# Reading an antibody interface on a beta-hydroxyacyl-ACP dehydratase

The target, a beta-hydroxyacyl-ACP dehydratase from Betaproteobacteria (possibly one domain of it): MTRISFTFEADHPAFAGHFPGRPIVPGVQLLDRVEKIAEFECGPCELKVAKFLSPAGPGELLDLEYSVEDGLLSFEIRCGDRRIATGRFSSRTS

The starting antibody Fv: VH: QVQLVQSGAELKKPGSSVKVSCKASGYTSTDYNINWVKQAPGQGLEWIGRIVFRNGATHYNQDFKDKATLTVDKSTNTAYMELSSLRSEDTAVYYCARATVQKLSDWGQGTLVTVSS VL: DIQMTQSPSTLSASVGDRVTITCKASENIETLLSWYQQKPGKAPKLLIYGASKLETGVPSRFSGSGSGTDFTLTISSLQPDDFATYYCGQYWSKDFTFGQGTKVEVK

Computed backbone of the complex, before any changes:
């Protein structure tokens, strides 16, 4: 099990238009971060499943936990005890 | 205990090629990648590329795309780096390293490749 | 391609000194930065990952800080074993990129 921490600062471009007065991290931005890690670990990959369990806001410390088994990256993103997202990426093999 | 053991030093002539091996032991799965790093005499570290051990997927530093070829042999738990068309500036110590969490946590001992006329 | 610039390139210090090495990224890499120690004739050794997380077995006098583009490695009280060359490395992009290195040598 591997753990990586990251944040989206309040001035991050992802918050523009998302949503005035109540900024939240778009789900696609969370997945883009995980995808970079999955491509590093597994090579070219594709998202198999994603669940968005609660919103993440600017400045919140997000913990990504993941493991790789048989070319499948399984992940969970948390903010403290709050579950933000879970999902899986699979390597694209020939 | 995880270990990476590299092949011995090589003395090569310009224009030839060399294949450096990196044998892994102590791993319980094939879900890891091997990264290769160049260090020329008196210089810093330069990342060459990585190979996913399970499926052979590669990603190269653009500067090494036409110089280095990475392969794996799963039956012997060995990764290989082949350097082609050797030139004097290819003289360096070459390291293999296992990445975890995009960090280079386990390093081989290094292989000195010397290219001289 | 993300460029990593370390400073200083060489640092003279005495045992007991507080040593600070900086690493600047050409673009935002969040906290996806690692620090490595290398002694002559030896492979690099991982010290810090995720900008601030201490690798197992690394002495607590080593610490890392920073996020975004500006990162710092600190040795709180330099020991004889700490004279070495230090490299930062980023893994935010698909390419792994190292800084040019900082040699910490005896004063």
């Amino acid at each position: 099990m591997t753990r990586i921490s990251f944040t989206f600062e309040a001035d991050h471009p992802a918050f523009a238009g998302h949503f005035p007065g109540r900024p939240i991290v778009p789900g696609v931005q969370l997945l883009d971060r995980v995808e970079k890690i999955a491509e590093f670990e597994c090579g070219p990959c594709e998202l198999k499943v994603a669940k968005f369990l609660s919103p993440a806001g600017p400045g919140e410390l997000l913990d990504l936990e993941y493991s790789v088994e048989d070319g499948l990256l399984s992940f969970e993103i948390r903010c403290g005890d709050r579950r933000i997202a879970t999902g899986r990426f699979s390597s694209r093999t020939s | 205990q995880v270990q990476l053991v590299q092949s011995g030093a090589e003395l090569k002539k310009p224009g030839s090629s060399v294949k450096v091996s990196c044998k892994a032991s102590g791993y319980t799965s094939t879900d890891y990648n091997i990264n290769w790093v160049k260090q020329a005499p008196g210089q810093g570290l330069e990342w060459i590329g990585r190979i996913v051990f399970r499926n052979g997927a590669t990603h190269y530093n653009q500067d090494f795309k036409d110089k280095a070829t990475l392969t794996v042999d799963k039956s012997t738990n060995t990764a290989y780096m082949e350097l082609s068309s050797l030139r004097s500036e290819d003289t360096a110590v070459y390291y293999c390293a296992r990445a975890t969490v995009q960090k280079l946590s386990d390093w081989g001992q290094g292989t000195l490749v010397t290219v001289s006329s | 391609d993300i460029q990593m610039t370390q400073s200083p390139s060489t640092l003279s210090a005495s045992v007991g000194d507080r040593v600070t090495i900086t690493c600047k990224a050409s673009e935002n890499i969040e906290t996806l930065l690692s620090w490595y120690q290398q002694k002559p004739g030896k492979a690099p050794k991982l010290l810090i990952y995720g900008a601030s997380k201490l690798e197992t077995g690394v002495p607590s006098r080593f610490s890392g800080s920073g996020s975004g583009t500006d990162f710092t490695l600190t040795i709180s009280s330099l020991q004889p074993d700490d004279f070495a060359t230090y490299y930062c490395g980023q893994y935010w992009s698909k390419d792994f990129t190292f800084g040019q290195g900082t040699k910490v040598e005896v004063k």

The target site includes a helix carrying Arg33, Lys36, Ile37, Glu39, Phe40, Glu41 and Cys42, strands spanning Thr2 to Phe6 and Tyr66 to Glu69, and a loop at Asp70 and Gly71. Antibody residues are labelled heavy-chain or light-chain and numbered sequentially along each chain; all other residues are the target's. Every structure and outcome here is inferred from computer predictions, not measured.

## 1. Heavy-chain Gln102 to Asn

Q: What happens when heavy-chain Gln102, in CDR-H3, is shortened to Asn?

A: Predicted binding is reduced. Gln lies against Ile37 and Phe40 on the helix, whereas Asn only grazes Ile4 and Tyr66. Both carry an amide, so the loss probably reflects reach. Gln stays.

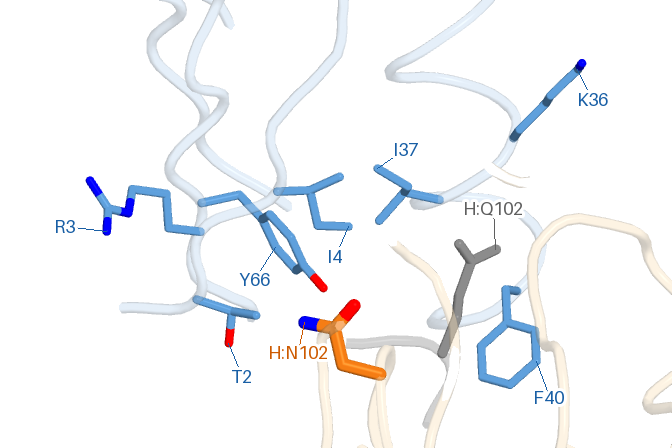
Heavy-chain Gln102 to Asn, with the old side chain gray, the new one orange, and target residues including Ile4, Ile37, Phe40 and Tyr66 blue. Throughout, dashed lines are the polar contacts of just the one model drawn; the text goes by what most predictions agree on, which may be fewer bonds.

## 2. Heavy-chain positions 52, 54 and 101, and light-chain position 30

Q: How does a variant fare with heavy-chain Val52 to Ile, Arg54 to Ala and Val101 to Gly, plus light-chain Glu30 to Leu?

A: It ranks far lower, with no reliable binding position, and is dropped. Originally, heavy-chain Val52 touches Cys42 and heavy-chain Val101 touches Thr2 and Ile4. Heavy-chain Arg54 forms a salt bridge with Asp70, as light-chain Glu30 does with Arg33. The variant removes both charge pairs and some nonpolar surface, but no single change can be blamed.

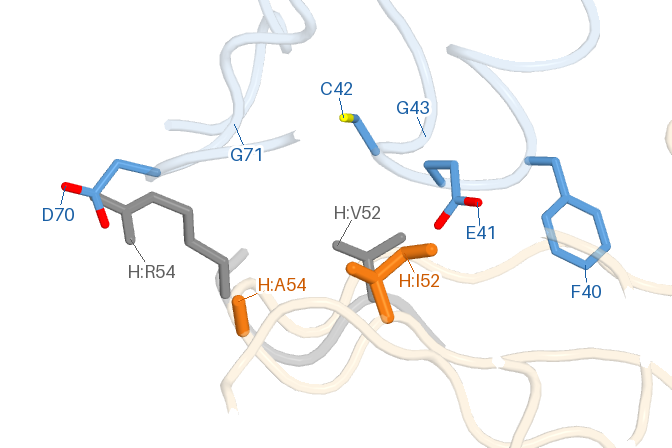
Heavy-chain Val52 to Ile and Arg54 to Ala, with target Phe40 to Gly43, Asp70 and Gly71.

## 3. Heavy-chain Arg50 to Ile

Q: Can Ile stand in for heavy-chain Arg50 in CDR-H2?

A: The change is predicted to be strongly deleterious. Arg rests against Phe40, and with Ile the complex cannot be modelled with confidence. A long, flat-tipped side chain may suit that ring better than a short, branched one. Arg is kept.

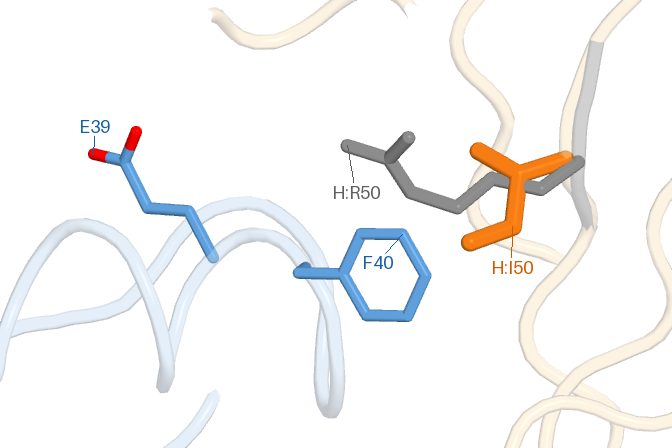
Heavy-chain Arg50 to Ile, laid onto the earlier design's pose, with target Glu39 and Phe40.

## 4. Heavy-chain positions 31, 35, 55 and 99

Q: What follows from combining heavy-chain Asp31 to Trp, Asn35 to Glu, Asn55 to Val and Ala99 to Thr?

A: The variant underperforms badly in silico and is discarded. Beforehand, heavy-chain Asp31 hydrogen-bonds to the backbone of Asp70 and Gly71. Heavy-chain Asn55 meets Thr93, heavy-chain Ala99 meets Phe40, and heavy-chain Asn35 has no consistent partner. Lost hydrogen bonds, crowding or the added charge could each matter, but the new placement is too uncertain to tell.

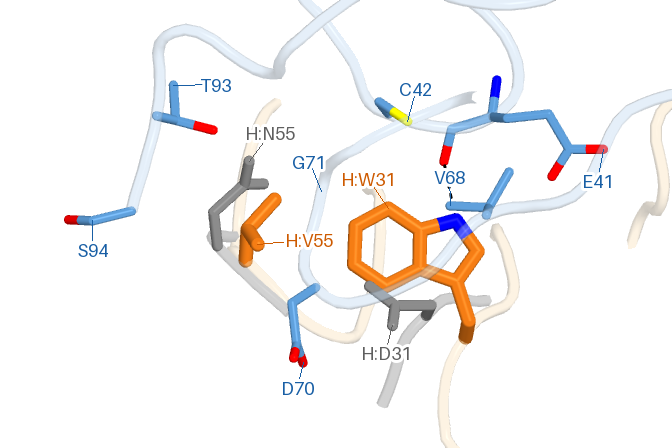
Heavy-chain Asp31 to Trp and Asn55 to Val, with target residues including Val68, Asp70, Gly71 and Thr93.

## 5. Heavy-chain Arg54 to Pro

Q: How does CDR-H2 respond to heavy-chain Arg54 to Pro?

A: The variant ranks lower, so Arg remains. Arg lies along Asp70 and pairs with its charge, while the Pro variant yields no trustworthy arrangement. Pro both removes the charge and restricts the backbone, and either could be responsible.

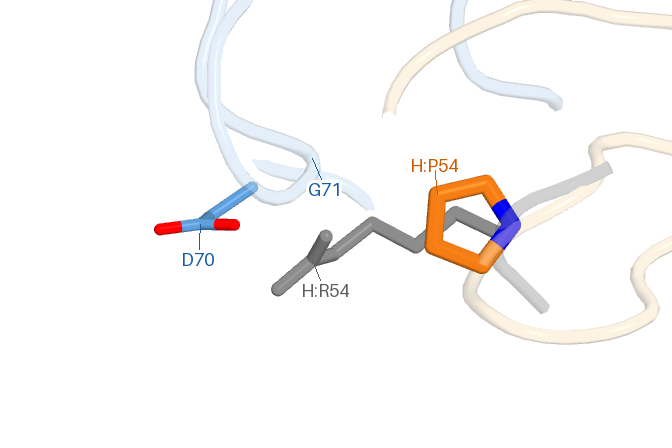
Heavy-chain Arg54 to Pro, with target Asp70 and Gly71.

## 6. Light-chain Lys94 to Arg

Q: Does it matter if light-chain Lys94, in CDR-L3, becomes Arg?

A: Predicted binding is essentially unchanged. Both residues form a salt bridge with Glu39, which suggests that either long, positive side chain serves. Lys is retained.

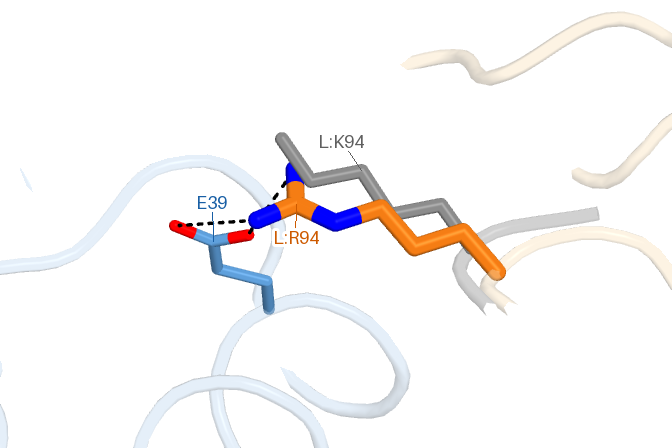
Light-chain Lys94 to Arg, with target Glu39.

## 7. Light-chain Ser93 to Pro

Q: What does light-chain Ser93 to Pro do in CDR-L3?

A: Predicted binding is improved, and this becomes the best design so far. Neither residue touches the target consistently, so local contacts do not explain the gain. Pro may steady the loop in a useful shape. Elsewhere, heavy-chain Val101 leaves Thr2 and meets Phe40.

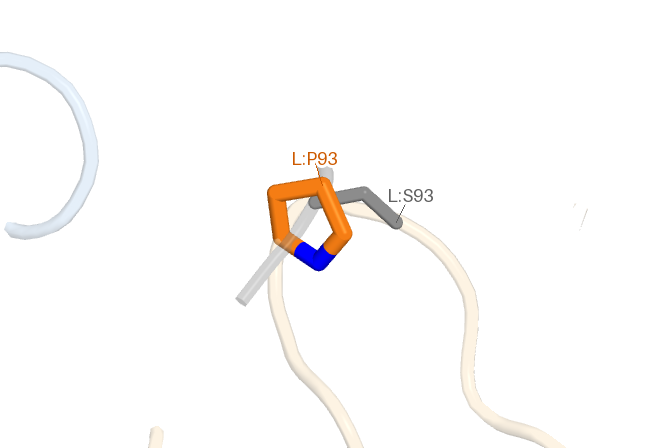
Light-chain Ser93 to Pro, with no target residue near enough to be drawn.

## 8. Heavy-chain Asn33 to Gly

Q: What is the effect of heavy-chain Asn33 to Gly in CDR-H1?

A: It is predicted to be deleterious. Asn hydrogen-bonds to the backbone of Phe40, while Gly makes no lasting contact. The amide probably helps anchor the antibody at the end of the helix, and it stays.

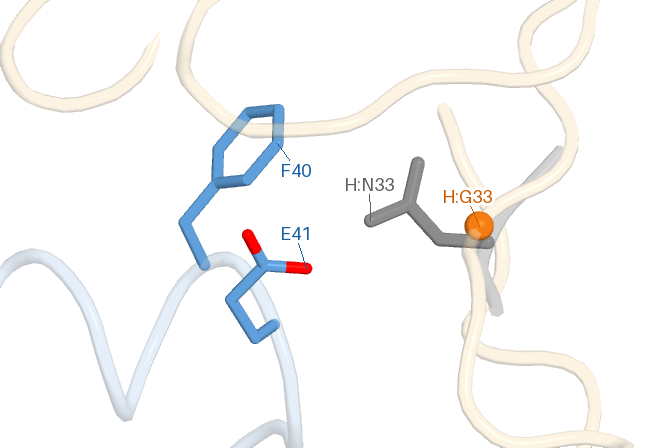
Heavy-chain Asn33 to Gly, with target Phe40 and Glu41.

## 9. Heavy-chain positions 52, 100 and 101, and light-chain position 91

Q: What comes of heavy-chain Val52 to Tyr, Thr100 to Gln and Val101 to Tyr, together with light-chain Tyr91 to Trp?

A: The variant outperforms the best design so far in silico, and all four changes carry forward. Where heavy-chain Val52 touches just Cys42, Tyr covers Phe40 through Gly43 and hydrogen-bonds to the backbone of Glu39 and Phe40. Heavy-chain Gln100 skims Glu41, much as Thr skims Phe40 and Glu41.

Heavy-chain Tyr101 exchanges Val's contacts with Ile37 and Phe40 for Met1, Thr2, Tyr66 and Ser67. It also hydrogen-bonds to the Val68 backbone, and its own backbone bonds to Glu41, as that of heavy-chain Gln102 now does. Light-chain Trp91 keeps Tyr's contact with Phe40 and adds Ile37. Larger rings plausibly fill the site better, though this variant cannot divide the credit.

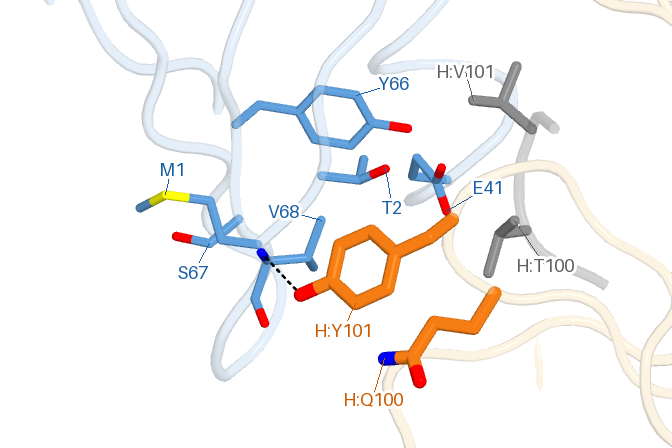
Heavy-chain Val101 to Tyr and Thr100 to Gln, with the old binder laid onto the new pose, and target Met1, Thr2, Glu41 and Tyr66 to Val68.

## 10. Heavy-chain Tyr101 to Val

Q: What if heavy-chain Tyr101 alone returns to Val?

A: Predicted binding is reduced. Val touches Ile4, Glu41 and Tyr66 and keeps the backbone bond to Glu41, but gives up Met1, Thr2, Ser67 and the bond to Val68. Heavy-chain Gln102 also loses its hold on Ile4 and Glu41. This isolates a contribution from Tyr, probably through its reach and hydroxyl group, and Tyr is kept.

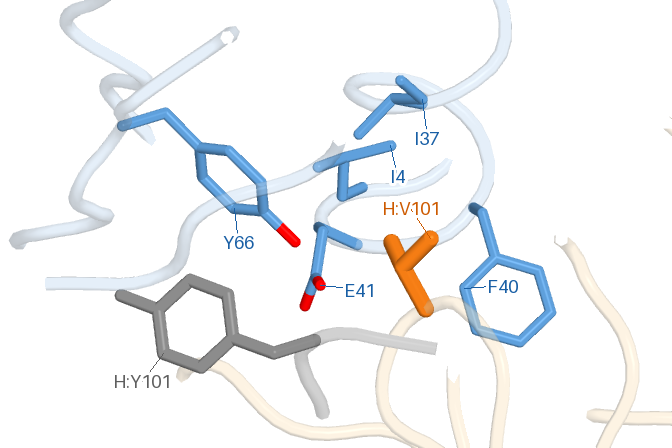
Heavy-chain Tyr101 to Val, with the old binder laid onto the new pose, and target Ile4, Ile37, Phe40, Glu41 and Tyr66.

## 11. Heavy-chain Asp31 to Arg

Q: Heavy-chain Asp31 sits near the similarly charged Asp70, so how does changing it to Arg turn out?

A: The variant ranks lower and is set aside. Asp fits against Val68, Glu69 and Asp70 and hydrogen-bonds to the backbone of Asp70 and Gly71. Arg contacts only Val68, bonding to its backbone, and forms no salt bridge. Asp's fit to this loop apparently outweighs any repulsion.

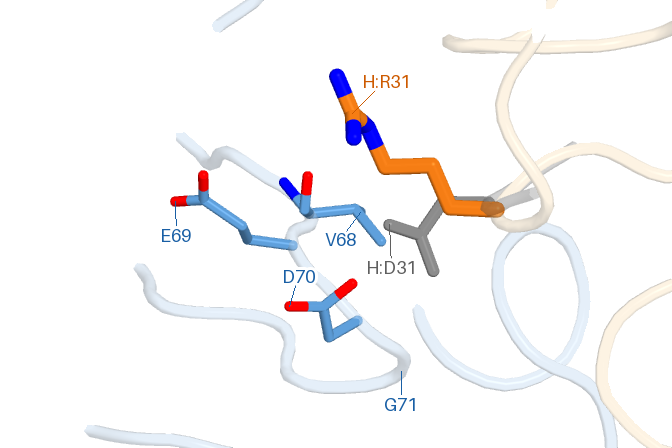
Heavy-chain Asp31 to Arg, with target Val68, Glu69, Asp70 and Gly71.

## 12. Heavy-chain Ala99 to Gly

Q: What happens when heavy-chain Ala99, in CDR-H3, becomes Gly?

A: The change is predicted to be neutral. Ala's methyl group touches Phe40, and Gly loses that contact. With other antibody residues surrounding the ring, the methyl seems to add little. Ala stays in the best design so far.

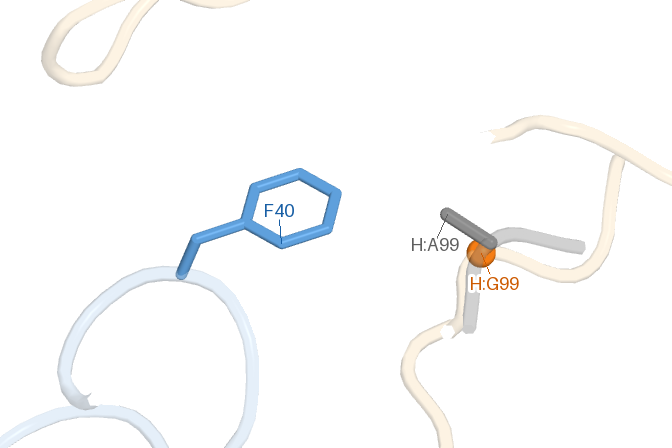
Heavy-chain Ala99 to Gly, with target Phe40.

## 13. Light-chain Trp92 to Glu

Q: How does light-chain Trp92 to Glu fare in CDR-L3, near Arg33 and Lys36?

A: It underperforms in silico, and Trp remains. Trp spreads across Arg33, Lys36 and Ile37, whereas Glu merely brushes Phe40 and pairs with neither positive residue. Arg and Lys have long hydrocarbon stems, which may explain why a broad ring suits this patch.

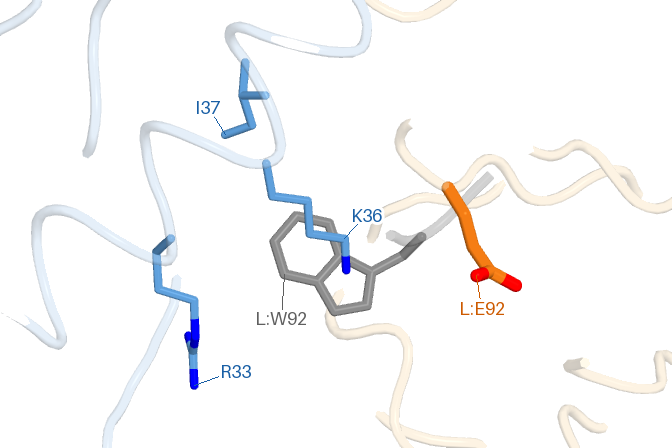
Light-chain Trp92 to Glu, with target Arg33, Lys36 and Ile37.

## 14. Light-chain Pro93 to Lys

Q: What is the result of light-chain Pro93 to Lys?

A: Predicted binding is reduced. In the best design so far, Pro now rests against Lys36, while Lys finds no stable partner. Both Ser and Lys rank below Pro here, consistent with a benefit from a stiffer loop. Pro is retained.

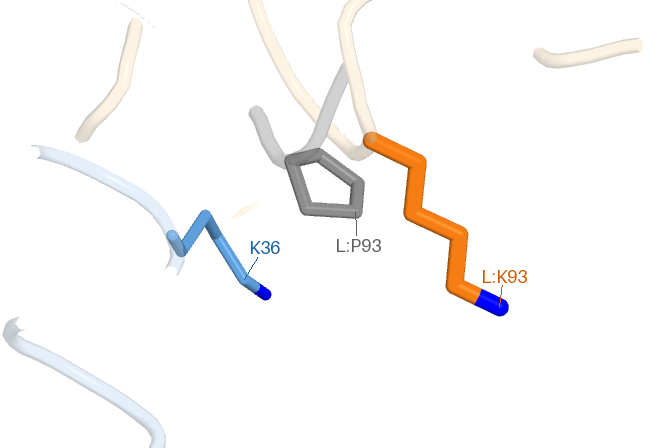
Light-chain Pro93 to Lys, with target Lys36.

## 15. Light-chain Glu30 to Leu

Q: What does light-chain Glu30 to Leu, in CDR-L1, do on its own?

A: It is predicted to be beneficial and joins the best design so far. Glu touches Phe6 and forms a salt bridge with Arg33; Leu simply lies against Arg33. Nonpolar contact may be worth more here than a charge pair that competes with water. The same change is part of variant 2, on a different background, showing how little a group's outcome says about each member.

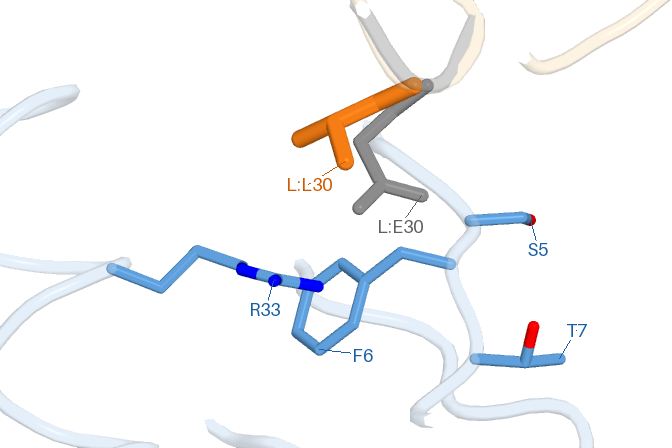
Light-chain Glu30 to Leu, with target Ser5, Phe6, Thr7 and Arg33.

## 16. Heavy-chain Arg50 to Tyr

Q: How does heavy-chain Arg50 to Tyr play out beside Phe40?

A: The variant ranks lower, so Arg stays. Tyr keeps the Phe40 contact and adds a hydrogen bond to the Glu39 backbone. However, heavy-chain Tyr52 loses its backbone-directed bonds to Glu39 and Phe40 and no longer lies against Phe40. The two tyrosines seem to compete for the same spot.

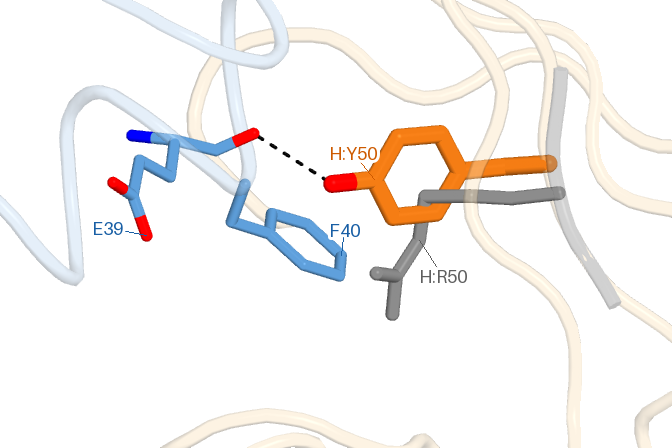
Heavy-chain Arg50 to Tyr, with target Glu39 and Phe40.

## 17. Light-chain Trp92 to Leu

Q: Can Leu take the place of light-chain Trp92?

A: The change is predicted to be deleterious, and Trp is kept. Leu retains Lys36 but loses Arg33 and Ile37. Light-chain Lys94 gains a salt bridge with Glu39, while light-chain Pro93 leaves Lys36 and heavy-chain Gln102 loses a hydrogen bond to Thr2. With Glu also ranking lower here, the breadth of the ring appears to matter.

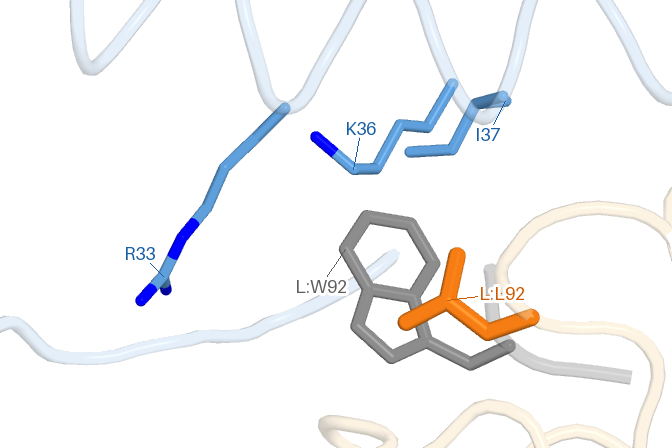
Light-chain Trp92 to Leu, with target Arg33, Lys36 and Ile37.

## What this target wants from a binder

The best design overall is variant 15: VH: QVQLVQSGAELKKPGSSVKVSCKASGYTSTDYNINWVKQAPGQGLEWIGRIYFRNGATHYNQDFKDKATLTVDKSTNTAYMELSSLRSEDTAVYYCARAQYQKLSDWGQGTLVTVSS VL: DIQMTQSPSTLSASVGDRVTITCKASENILTLLSWYQQKPGKAPKLLIYGASKLETGVPSRFSGSGSGTDFTLTISSLQPDDFATYYCGQWWPKDFTFGQGTKVEVK

It carries heavy-chain Val52 to Tyr, Thr100 to Gln and Val101 to Tyr, and light-chain Glu30 to Leu, Tyr91 to Trp and Ser93 to Pro. It ranks far higher than the start, and its interface is predicted with confidence.

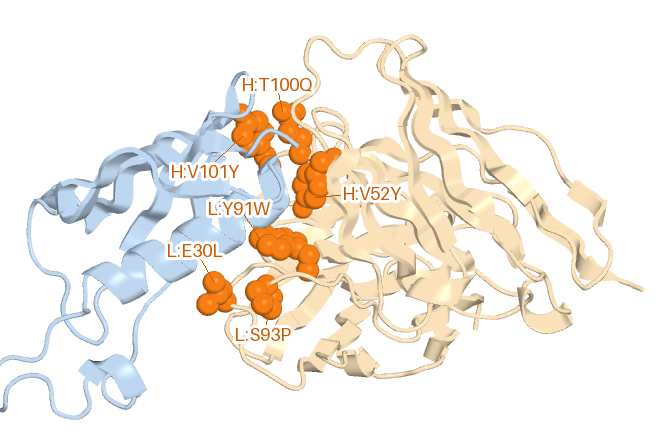
The whole final complex, with the target pale blue, the binder pale orange and side chains that differ from the start as orange spheres.

The predictions favor enclosing Phe40 with heavy-chain Arg50 and Tyr52 and light-chain Trp91 and Phe96, although Tyr52, Trp91 and Phe96 are never tested alone. Along the helix, they favor a broad ring at light-chain 92, nonpolar Leu at light-chain 30 and rigid Pro at light-chain 93. Toward the strands, they favor the reach of heavy-chain Tyr101 and Gln102. Polar side chains that bond to the target's backbone, heavy-chain Asp31 and Asn33, are also preferred.

There is some latitude for Arg at light-chain 94 and Gly at heavy-chain 99. The predictions argue against Ile or Tyr at heavy-chain 50, Pro at heavy-chain 54, and smaller side chains at heavy-chain 33, 101 and 102 or light-chain 92. They also discourage choosing a residue only to oppose a nearby charge: at heavy-chain 31 and light-chain 30 and 92, close fit appears to count for more.